# An Antibody Fv Against a DUF3343 Domain-Containing Protein

The target is a DUF3343 domain-containing protein from an Oscillospiraceae bacterium; the sequence shown may be only one domain of it.

Target sequence: MQRYCFTFRSITSAMQAQTLLKQAGIPAALMRTPSELRTHGCGYCLSVGEKSYFASESILMQGEKRYQKSYQRTEHGSWQEVEA

The binder is an antibody Fv, a heavy and a light variable domain, numbered sequentially along each chain.

Starting design: VH: QVQLVQSGAEVKKPGSSVKVSCKASGGTFNNVVFGWVRQAPGQGLEWVGSVLPVLGTANYARKFQGRVTITADKSSNIAYMELTSLRFEDTAVYYCARDPFEVDPDDPDDYVITLFVWGQGTTVTVSS VL: QSALTQPPSASGSPGQSVTISCTGTYNDVGDFDYVSWYQQHAGKVPKLMIFEVSTRLSGVPDRFSGSKSGNTASLTVSGLQAEDEADYYCSSSDKKLKTAVFGGGTKLTVL

Folding the sequences together gives this model.
């Protein structure tokens, strides 16, 4: 898994967001949300690399916020929410 | 766009073997499950097995255990299904298919078989 | 050795609703969370419509819905249209064994 993920409640929203990132040249992996994060009702995520996080966040917040939350993978392999 | 392109039709004799290839393009390969499904003429879909390339782990339907080998070549992005000791009832179209989700390599057991992108199918005819 | 039992056929008139059942056998009891539905038009490759019981893929019309009760999953097609005429297969995946099985298929005819 890359170092950041954006969570989504619906597969449709996740796939639409993936398409937006791909159109901007950002590869994003469609995944099931990591099990430690599933307690927030978001079953899907898009994983992006560290270099792509800021651009991805900007694209997915344009107009309306397209994701629920974003998380950063720590050096120890757990996930930490990225503060808004 | 992810695409799966399979090798061409095969005509085989009973008792021989067939190896079908499935070339993936337009997406990741290593962290995604690839499944194999067959459909005999006028019949339904039948799951044969699957592979997760990053682990090399393959799983097979009980019916095919001992006759099928499913592998993946990560360097070429090609999945393979080999079926041995062919019988007349093995005549079918063989599909490869790809899961929509990448698995986390740090938690590779967190997946199920969901077949989203399908190859065009490979017709295997077993005939004497 | 599990089997998923589907009715071999189903039919409805345009605008009606049809429900196709998919019943698990002994080995599927209690782990029926990973049911998928596939549509196959004559001469075409299968297409994934619904996974995890009720989740529609992007581009699948809202008139397709999935549900389950016990060891029976259901695909409901509301507002039937002529293009819905196809074969429909359920599939169940075992997360522990990393295996899958298909039902026998249901031929849906739009009258």

No laboratory measurement was made: the structures and the verdict on every substitution were both computed.

In the modelled starting complex, the long heavy CDR-H3 loop supplied most of the contacts. Heavy Phe101 lay against target Ile11, Leu30, Met31, Arg32 and Tyr44, a largely apolar patch formed by a helix and neighboring strands. Beside it, heavy Glu102 packed on target Ala29 and paired backbone to backbone with target Leu30. Heavy Asp104 and Asp106 formed salt bridges with target Arg73, and heavy Asp110 formed one with target Arg38. The light chain covered the helix with Phe51, Thr55, Leu57 and Ser58, while light Glu52 faced target Arg32 in another salt bridge.

Each candidate below was built from the best design so far, called the parent.

## 1. Light position 55

The first candidate carried light threonine 55 to isoleucine, in CDR-L2. The substitution was predicted to be harmless, with no real change in either direction, and the parent was kept. Threonine had packed on target Ile11 and hydrogen-bonded to target Tyr44; isoleucine made only slight contact with both. The contacts alone would suggest a loss, so they do not explain the even result.

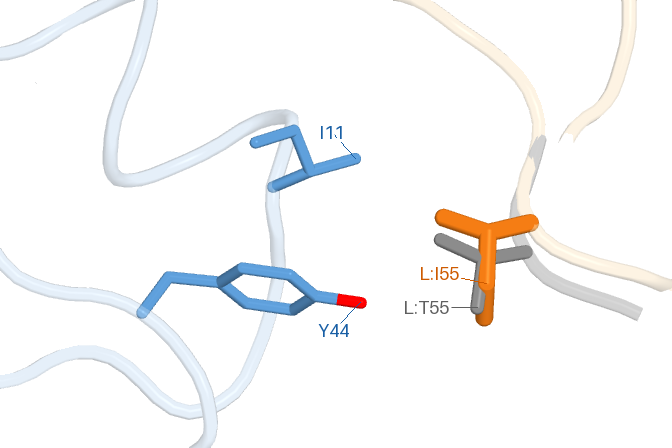
Light threonine 55 (gray) to isoleucine (orange), with target Ile11 and Tyr44 in blue. Dashes in these pictures mark polar contacts in a single prediction; the text goes by what most predictions agree on, which may be fewer bonds.

## 2. Heavy position 101

Here heavy phenylalanine 101 to histidine was tried, in the middle of CDR-H3. It was predicted to strongly destabilize the complex, so the parent stayed. Phenylalanine had touched five target residues, from Ile11 to Tyr44; histidine could not be placed reliably against any of them. Histidine is smaller and more polar, which probably suits this largely apolar patch poorly.

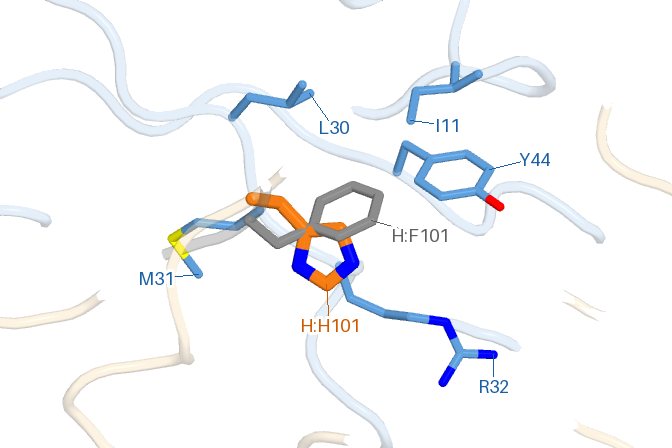
Heavy phenylalanine 101 to histidine, near target Ile11, Leu30, Met31, Arg32 and Tyr44.

## 3. Heavy position 102

The next candidate changed heavy glutamate 102 to proline. This was predicted to be severely harmful, and the parent was retained. Glutamate had packed on target Ala29 while its backbone hydrogen-bonded with that of target Leu30. With proline, the model gave no dependable placement. Proline's rigid ring may be a poor fit where the loop's backbone pairs with the target.

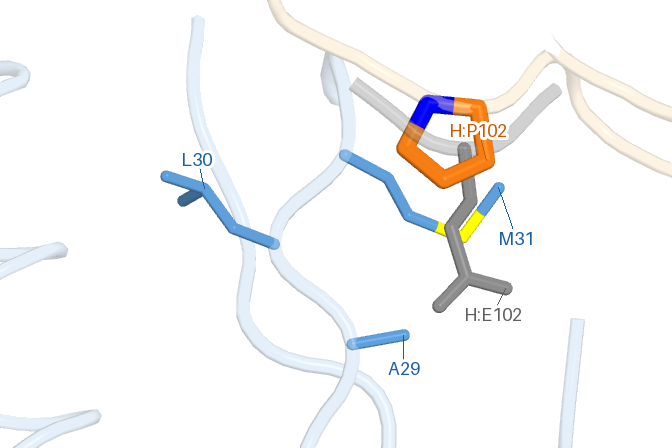
Heavy glutamate 102 to proline, near target Ala29, Leu30 and Met31.

## 4. Heavy position 106

Heavy aspartate 106 to glutamate lengthened an acidic side chain in CDR-H3. The complex was predicted to be neither stabilized nor destabilized, and the parent did not change. Both residues packed on target Arg73 and formed a salt bridge with it. Since the negative charge was preserved, the similar outcome is unsurprising.

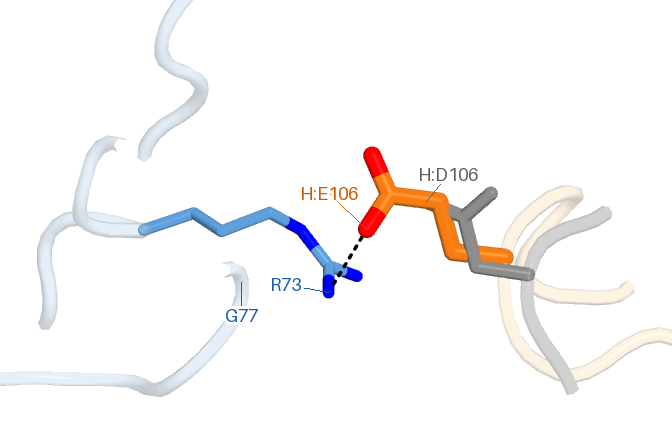
Heavy aspartate 106 to glutamate, near target Arg73 and Gly77.

## 5. Light position 51

This candidate replaced light phenylalanine 51 with tyrosine, at a framework position touching the target. The substitution was predicted to be harmful, and the parent stayed in place. Tyrosine still packed on target Ile11 and Tyr44, and it added a hydrogen bond to Tyr44. Elsewhere, however, heavy Asp104 lost its salt bridge with target Arg73 and light Thr55 lost its packing on Ile11. Those losses may have outweighed the new bond, even though light Lys95 also no longer sat close to the like-charged target Arg38.

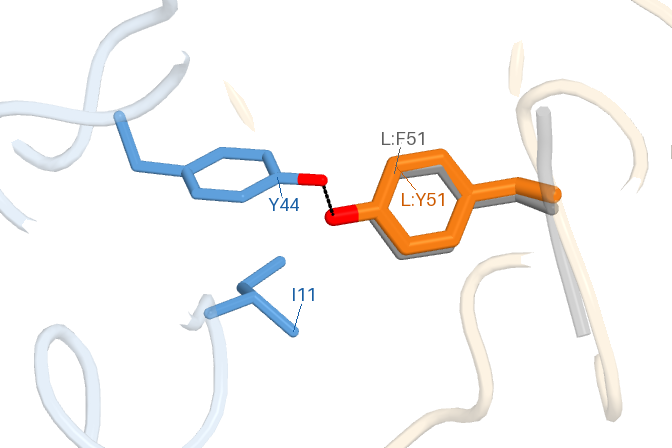
Light phenylalanine 51 to tyrosine, near target Ile11 and Tyr44.

## 6. Heavy position 101, asparagine

Heavy phenylalanine 101 to asparagine put a small, polar side chain at the center of CDR-H3. A large destabilization of the complex was predicted, leaving the parent as it was. The five-residue contact made by phenylalanine was replaced by a position the model could not settle. Asparagine has neither the bulk nor the apolar surface to fill that patch, a likely reason for the loss.

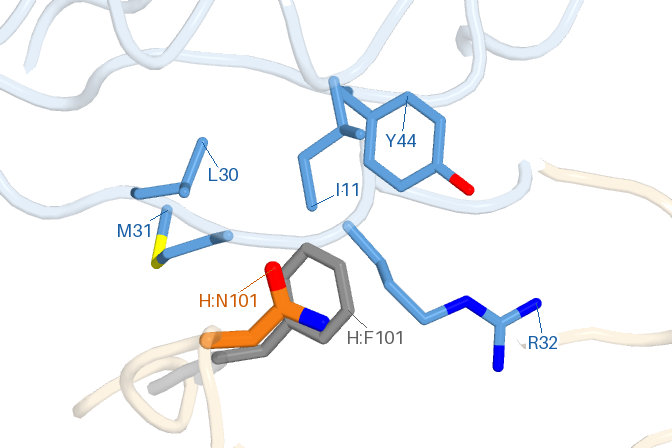
Heavy phenylalanine 101 to asparagine, near target Ile11, Leu30, Met31, Arg32 and Tyr44.

## 7. Heavy positions 100, 101 and 106

Three substitutions arrived together: heavy proline 100 to alanine, phenylalanine 101 to lysine, and aspartate 106 to glutamate. The combination was predicted to be severely harmful, and the parent was kept. Proline 100 had made only slight contact with target Leu30, phenylalanine 101 had covered its usual five residues, and aspartate 106 had bridged to target Arg73. None of the replacements had a trustworthy position. Glutamate 106 had been harmless alone; a charged lysine near target Arg32 is a plausible problem, but alanine 100 was not separated from it.

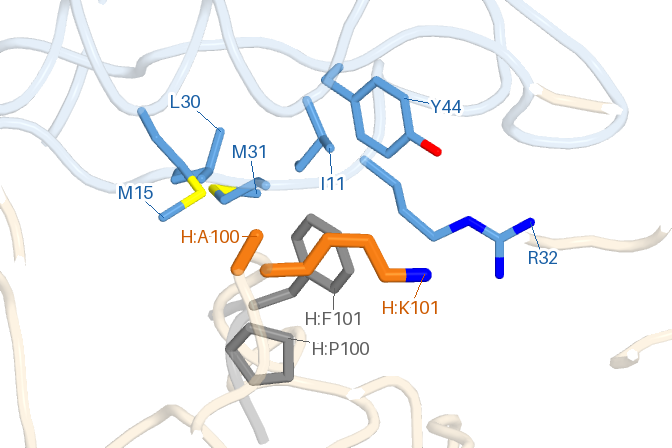
Heavy phenylalanine 101 to lysine and proline 100 to alanine, near target Ile11, Met15, Leu30, Met31, Arg32 and Tyr44.

## 8. Heavy position 101 with light positions 56 and 58

This candidate combined heavy phenylalanine 101 to tyrosine with light arginine 56 to phenylalanine and light serine 58 to tryptophan. Together they were predicted to destabilize the complex strongly, so the parent remained. Arginine 56 had made minor contact with target Ile11 and Thr12, and serine 58 had packed on target Met15. The model placed none of the three new side chains with confidence. Two much bulkier light-chain residues may have crowded the helix, but the blame cannot be divided.

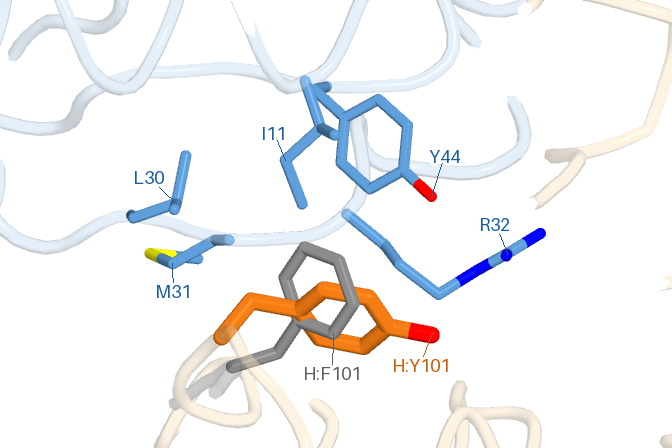
Heavy phenylalanine 101 to tyrosine, near target Ile11, Leu30, Met31, Arg32 and Tyr44.

## 9. Heavy positions 105 and 106 with light position 55

Heavy proline 105 to glutamate, heavy aspartate 106 to leucine and light threonine 55 to isoleucine were made at once. The set was predicted to be clearly helpful, and all three were carried forward in a new parent. Proline 105 had only grazed target Met1. Glutamate packed on Met1 and Gln2, its backbone hydrogen-bonded to Gln2, and its side chain hydrogen-bonded to the backbone of Gln2. Heavy Val103 also gained a backbone hydrogen bond to Gln2. Leucine 106 gave up the salt bridge with target Arg73 but still packed there, and isoleucine 55 packed on target Ile11. The new contacts at Gln2 may have contributed, though the gain belongs to the set.

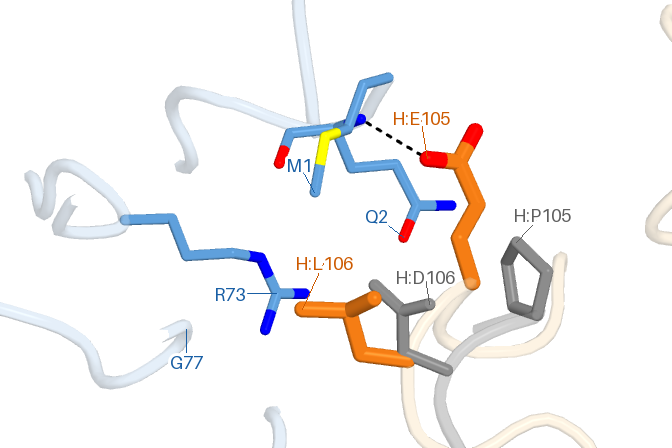
Heavy proline 105 to glutamate and aspartate 106 to leucine, near target Met1, Gln2, Arg73 and Gly77.

## 10. Heavy position 106, isoleucine

In the new parent, heavy leucine 106 to isoleucine exchanged one apolar side chain for another of equal size. It was predicted to be harmless, making no appreciable difference, and leucine was kept. Each residue packed on target Arg73. Their similar size and polarity fit the result.

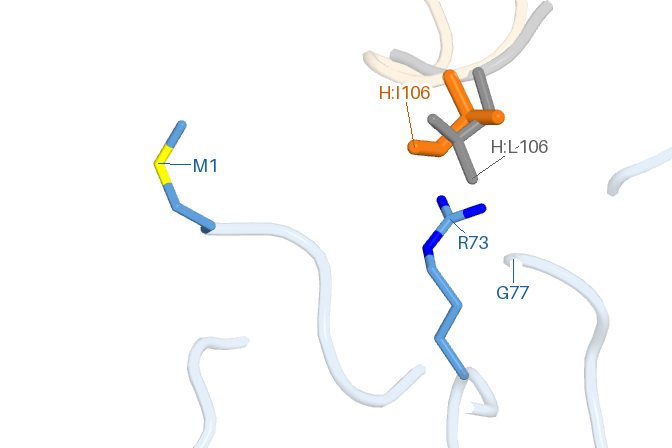
Heavy leucine 106 to isoleucine, near target Met1, Arg73 and Gly77.

## 11. Heavy position 105, valine

Heavy glutamate 105 to valine removed a charge from CDR-H3. The effect was predicted to be neutral, and the parent kept its glutamate. Valine lost the packing on target Met1 and the side-chain hydrogen bond to the backbone of target Gln2. It kept its packing on Gln2 and the hydrogen bond from its own backbone to that residue. Those retained contacts may have been enough to hold the position.

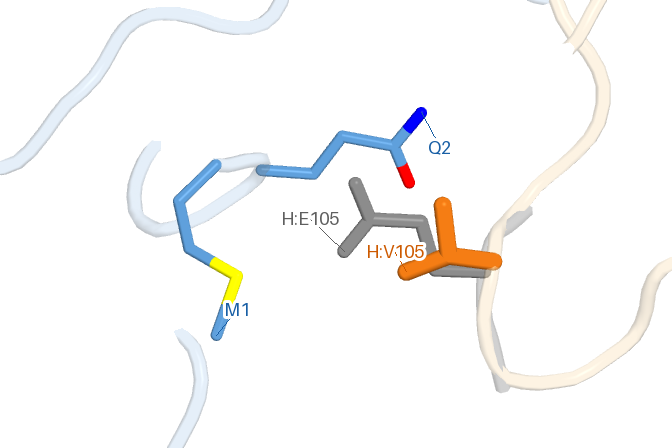
Heavy glutamate 105 to valine, near target Met1 and Gln2.

## 12. Heavy position 100

Heavy proline 100 to leucine was tested alone, next to Phe101. The substitution was predicted to stabilize the complex plainly, and it was carried forward. Proline had made only slight contact with target Leu30, whereas leucine packed on it. A larger apolar side chain against an apolar neighbor is the likely source of the gain.

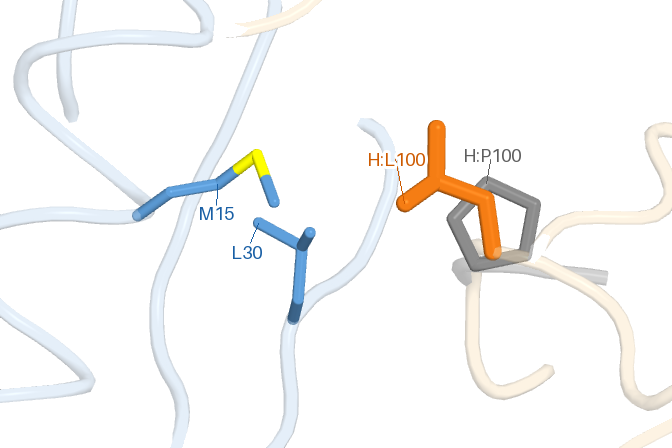
Heavy proline 100 to leucine, near target Met15 and Leu30.

## 13. Heavy position 102, aspartate

With leucine 100 in the parent, heavy glutamate 102 to aspartate shortened an acidic side chain. A clear benefit was predicted, and aspartate entered the new parent. Both residues packed on target Ala29 and kept the backbone pairing with target Leu30. The listed contacts were therefore identical and do not account for the improvement.

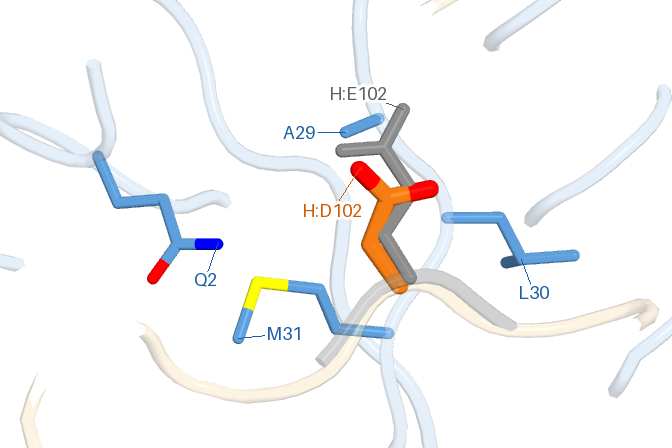
Heavy glutamate 102 to aspartate, near target Gln2, Ala29, Leu30 and Met31.

## 14. Heavy position 101, tyrosine

Heavy phenylalanine 101 to tyrosine now appeared as a single substitution. It was predicted to be harmful, and the parent held. Tyrosine packed on target Leu30, Met31, Arg32 and Tyr44 but lost phenylalanine's contact with target Ile11. The added polar hydroxyl may be unwelcome in a largely apolar contact.

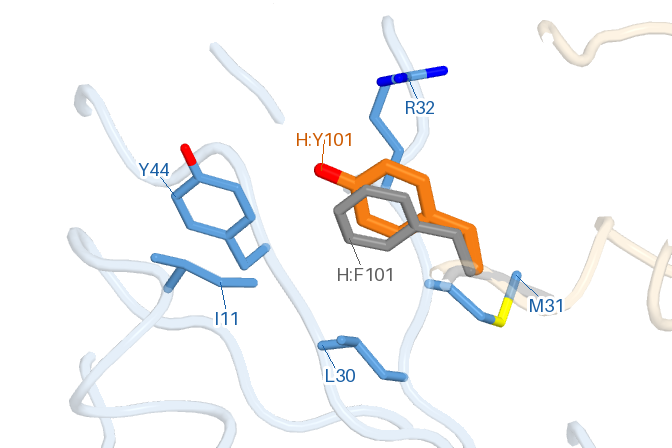
Heavy phenylalanine 101 to tyrosine, near target Ile11, Leu30, Met31, Arg32 and Tyr44.

## 15. Heavy positions 31, 102 and 104

This candidate joined heavy asparagine 31 to histidine, in CDR-H1, with aspartate 102 to alanine and aspartate 104 to methionine. The trio was predicted to destabilize the complex, and the parent was retained. Asparagine 31 had lightly touched target Gln2; histidine made no lasting contact. Alanine 102 kept the backbone pairing with target Leu30 but lost the packing on Ala29. Aspartate 104 had packed on target Met31 and bridged to Arg73; methionine packed on Met31 and Pro34 without the bridge. Heavy Glu105 picked up a salt bridge with Arg73, evidently not enough to compensate. Losing two acidic side chains may have hurt, but no single change can be held responsible.

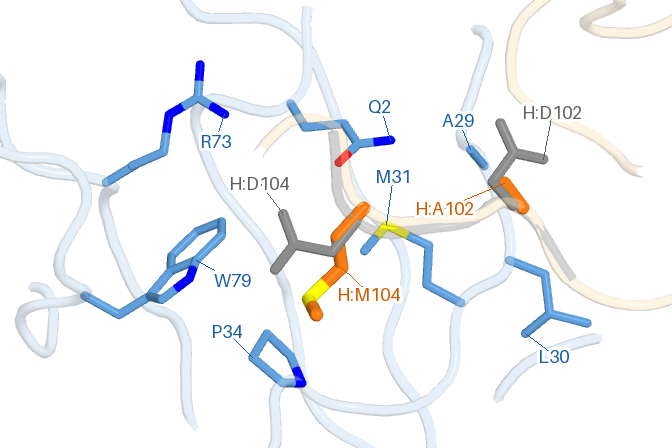
Heavy aspartate 104 to methionine and aspartate 102 to alanine, near target Gln2, Ala29, Leu30, Met31, Pro34, Arg73 and Trp79.

## The final design

The best design was the parent from candidate 13, with heavy Leu100, Asp102, Glu105 and Leu106 and light Ile55. It was predicted to be far better than the starting design.

Final design: VH: QVQLVQSGAEVKKPGSSVKVSCKASGGTFNNVVFGWVRQAPGQGLEWVGSVLPVLGTANYARKFQGRVTITADKSSNIAYMELTSLRFEDTAVYYCARDLFDVDELDPDDYVITLFVWGQGTTVTVSS VL: QSALTQPPSASGSPGQSVTISCTGTYNDVGDFDYVSWYQQHAGKVPKLMIFEVSIRLSGVPDRFSGSKSGNTASLTVSGLQAEDEADYYCSSSDKKLKTAVFGGGTKLTVL

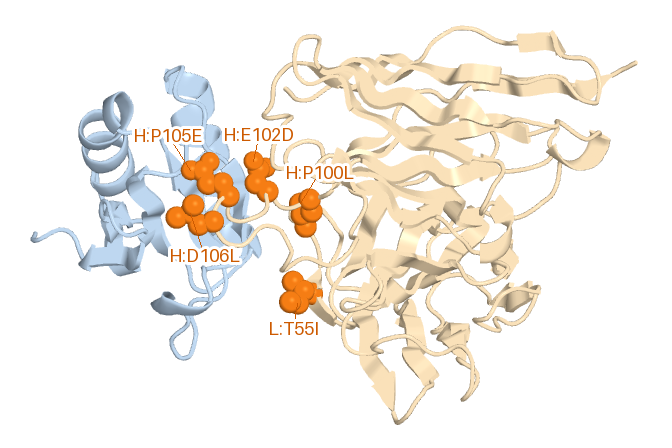
The whole final complex, with the target in pale blue, the binder in pale orange and the side chains that differ from the start as orange spheres.

## What this target wants from a binder

The predictions favor a CDR-H3 built around heavy Phe101, lying on target Ile11, Leu30, Met31, Arg32 and Tyr44. This position calls for a large, apolar aromatic side chain: histidine and asparagine were strongly harmful alone, and tyrosine was less so. Lysine failed only in company. Next to it, position 100 favors leucine over proline against target Leu30.

At heavy position 102, the predictions favor a short acidic residue and advise against proline, where the backbone pairs with target Leu30. Aspartate did better than glutamate for reasons the contacts do not show, and alanine was tried only within a harmful set.

Near target Gln2, heavy position 105 tolerated glutamate or valine, both of which kept a backbone hydrogen bond. Position 106, beside target Arg73, accepted either acid in the starting design and either leucine or isoleucine later; the switch from acidic to apolar was never tested alone. Keeping Asp104 near Arg73 is sensible but unproven, since its replacement came with others.

On the light chain, phenylalanine is favored over tyrosine at position 51, while position 55 accepts threonine or isoleucine. Bulky residues at positions 56 and 58 warrant caution, though they were tried only together with a change at heavy 101. Light Glu52 and Leu57 and heavy Phe116 touch the target in the final model, but they were never varied, so their importance remains open.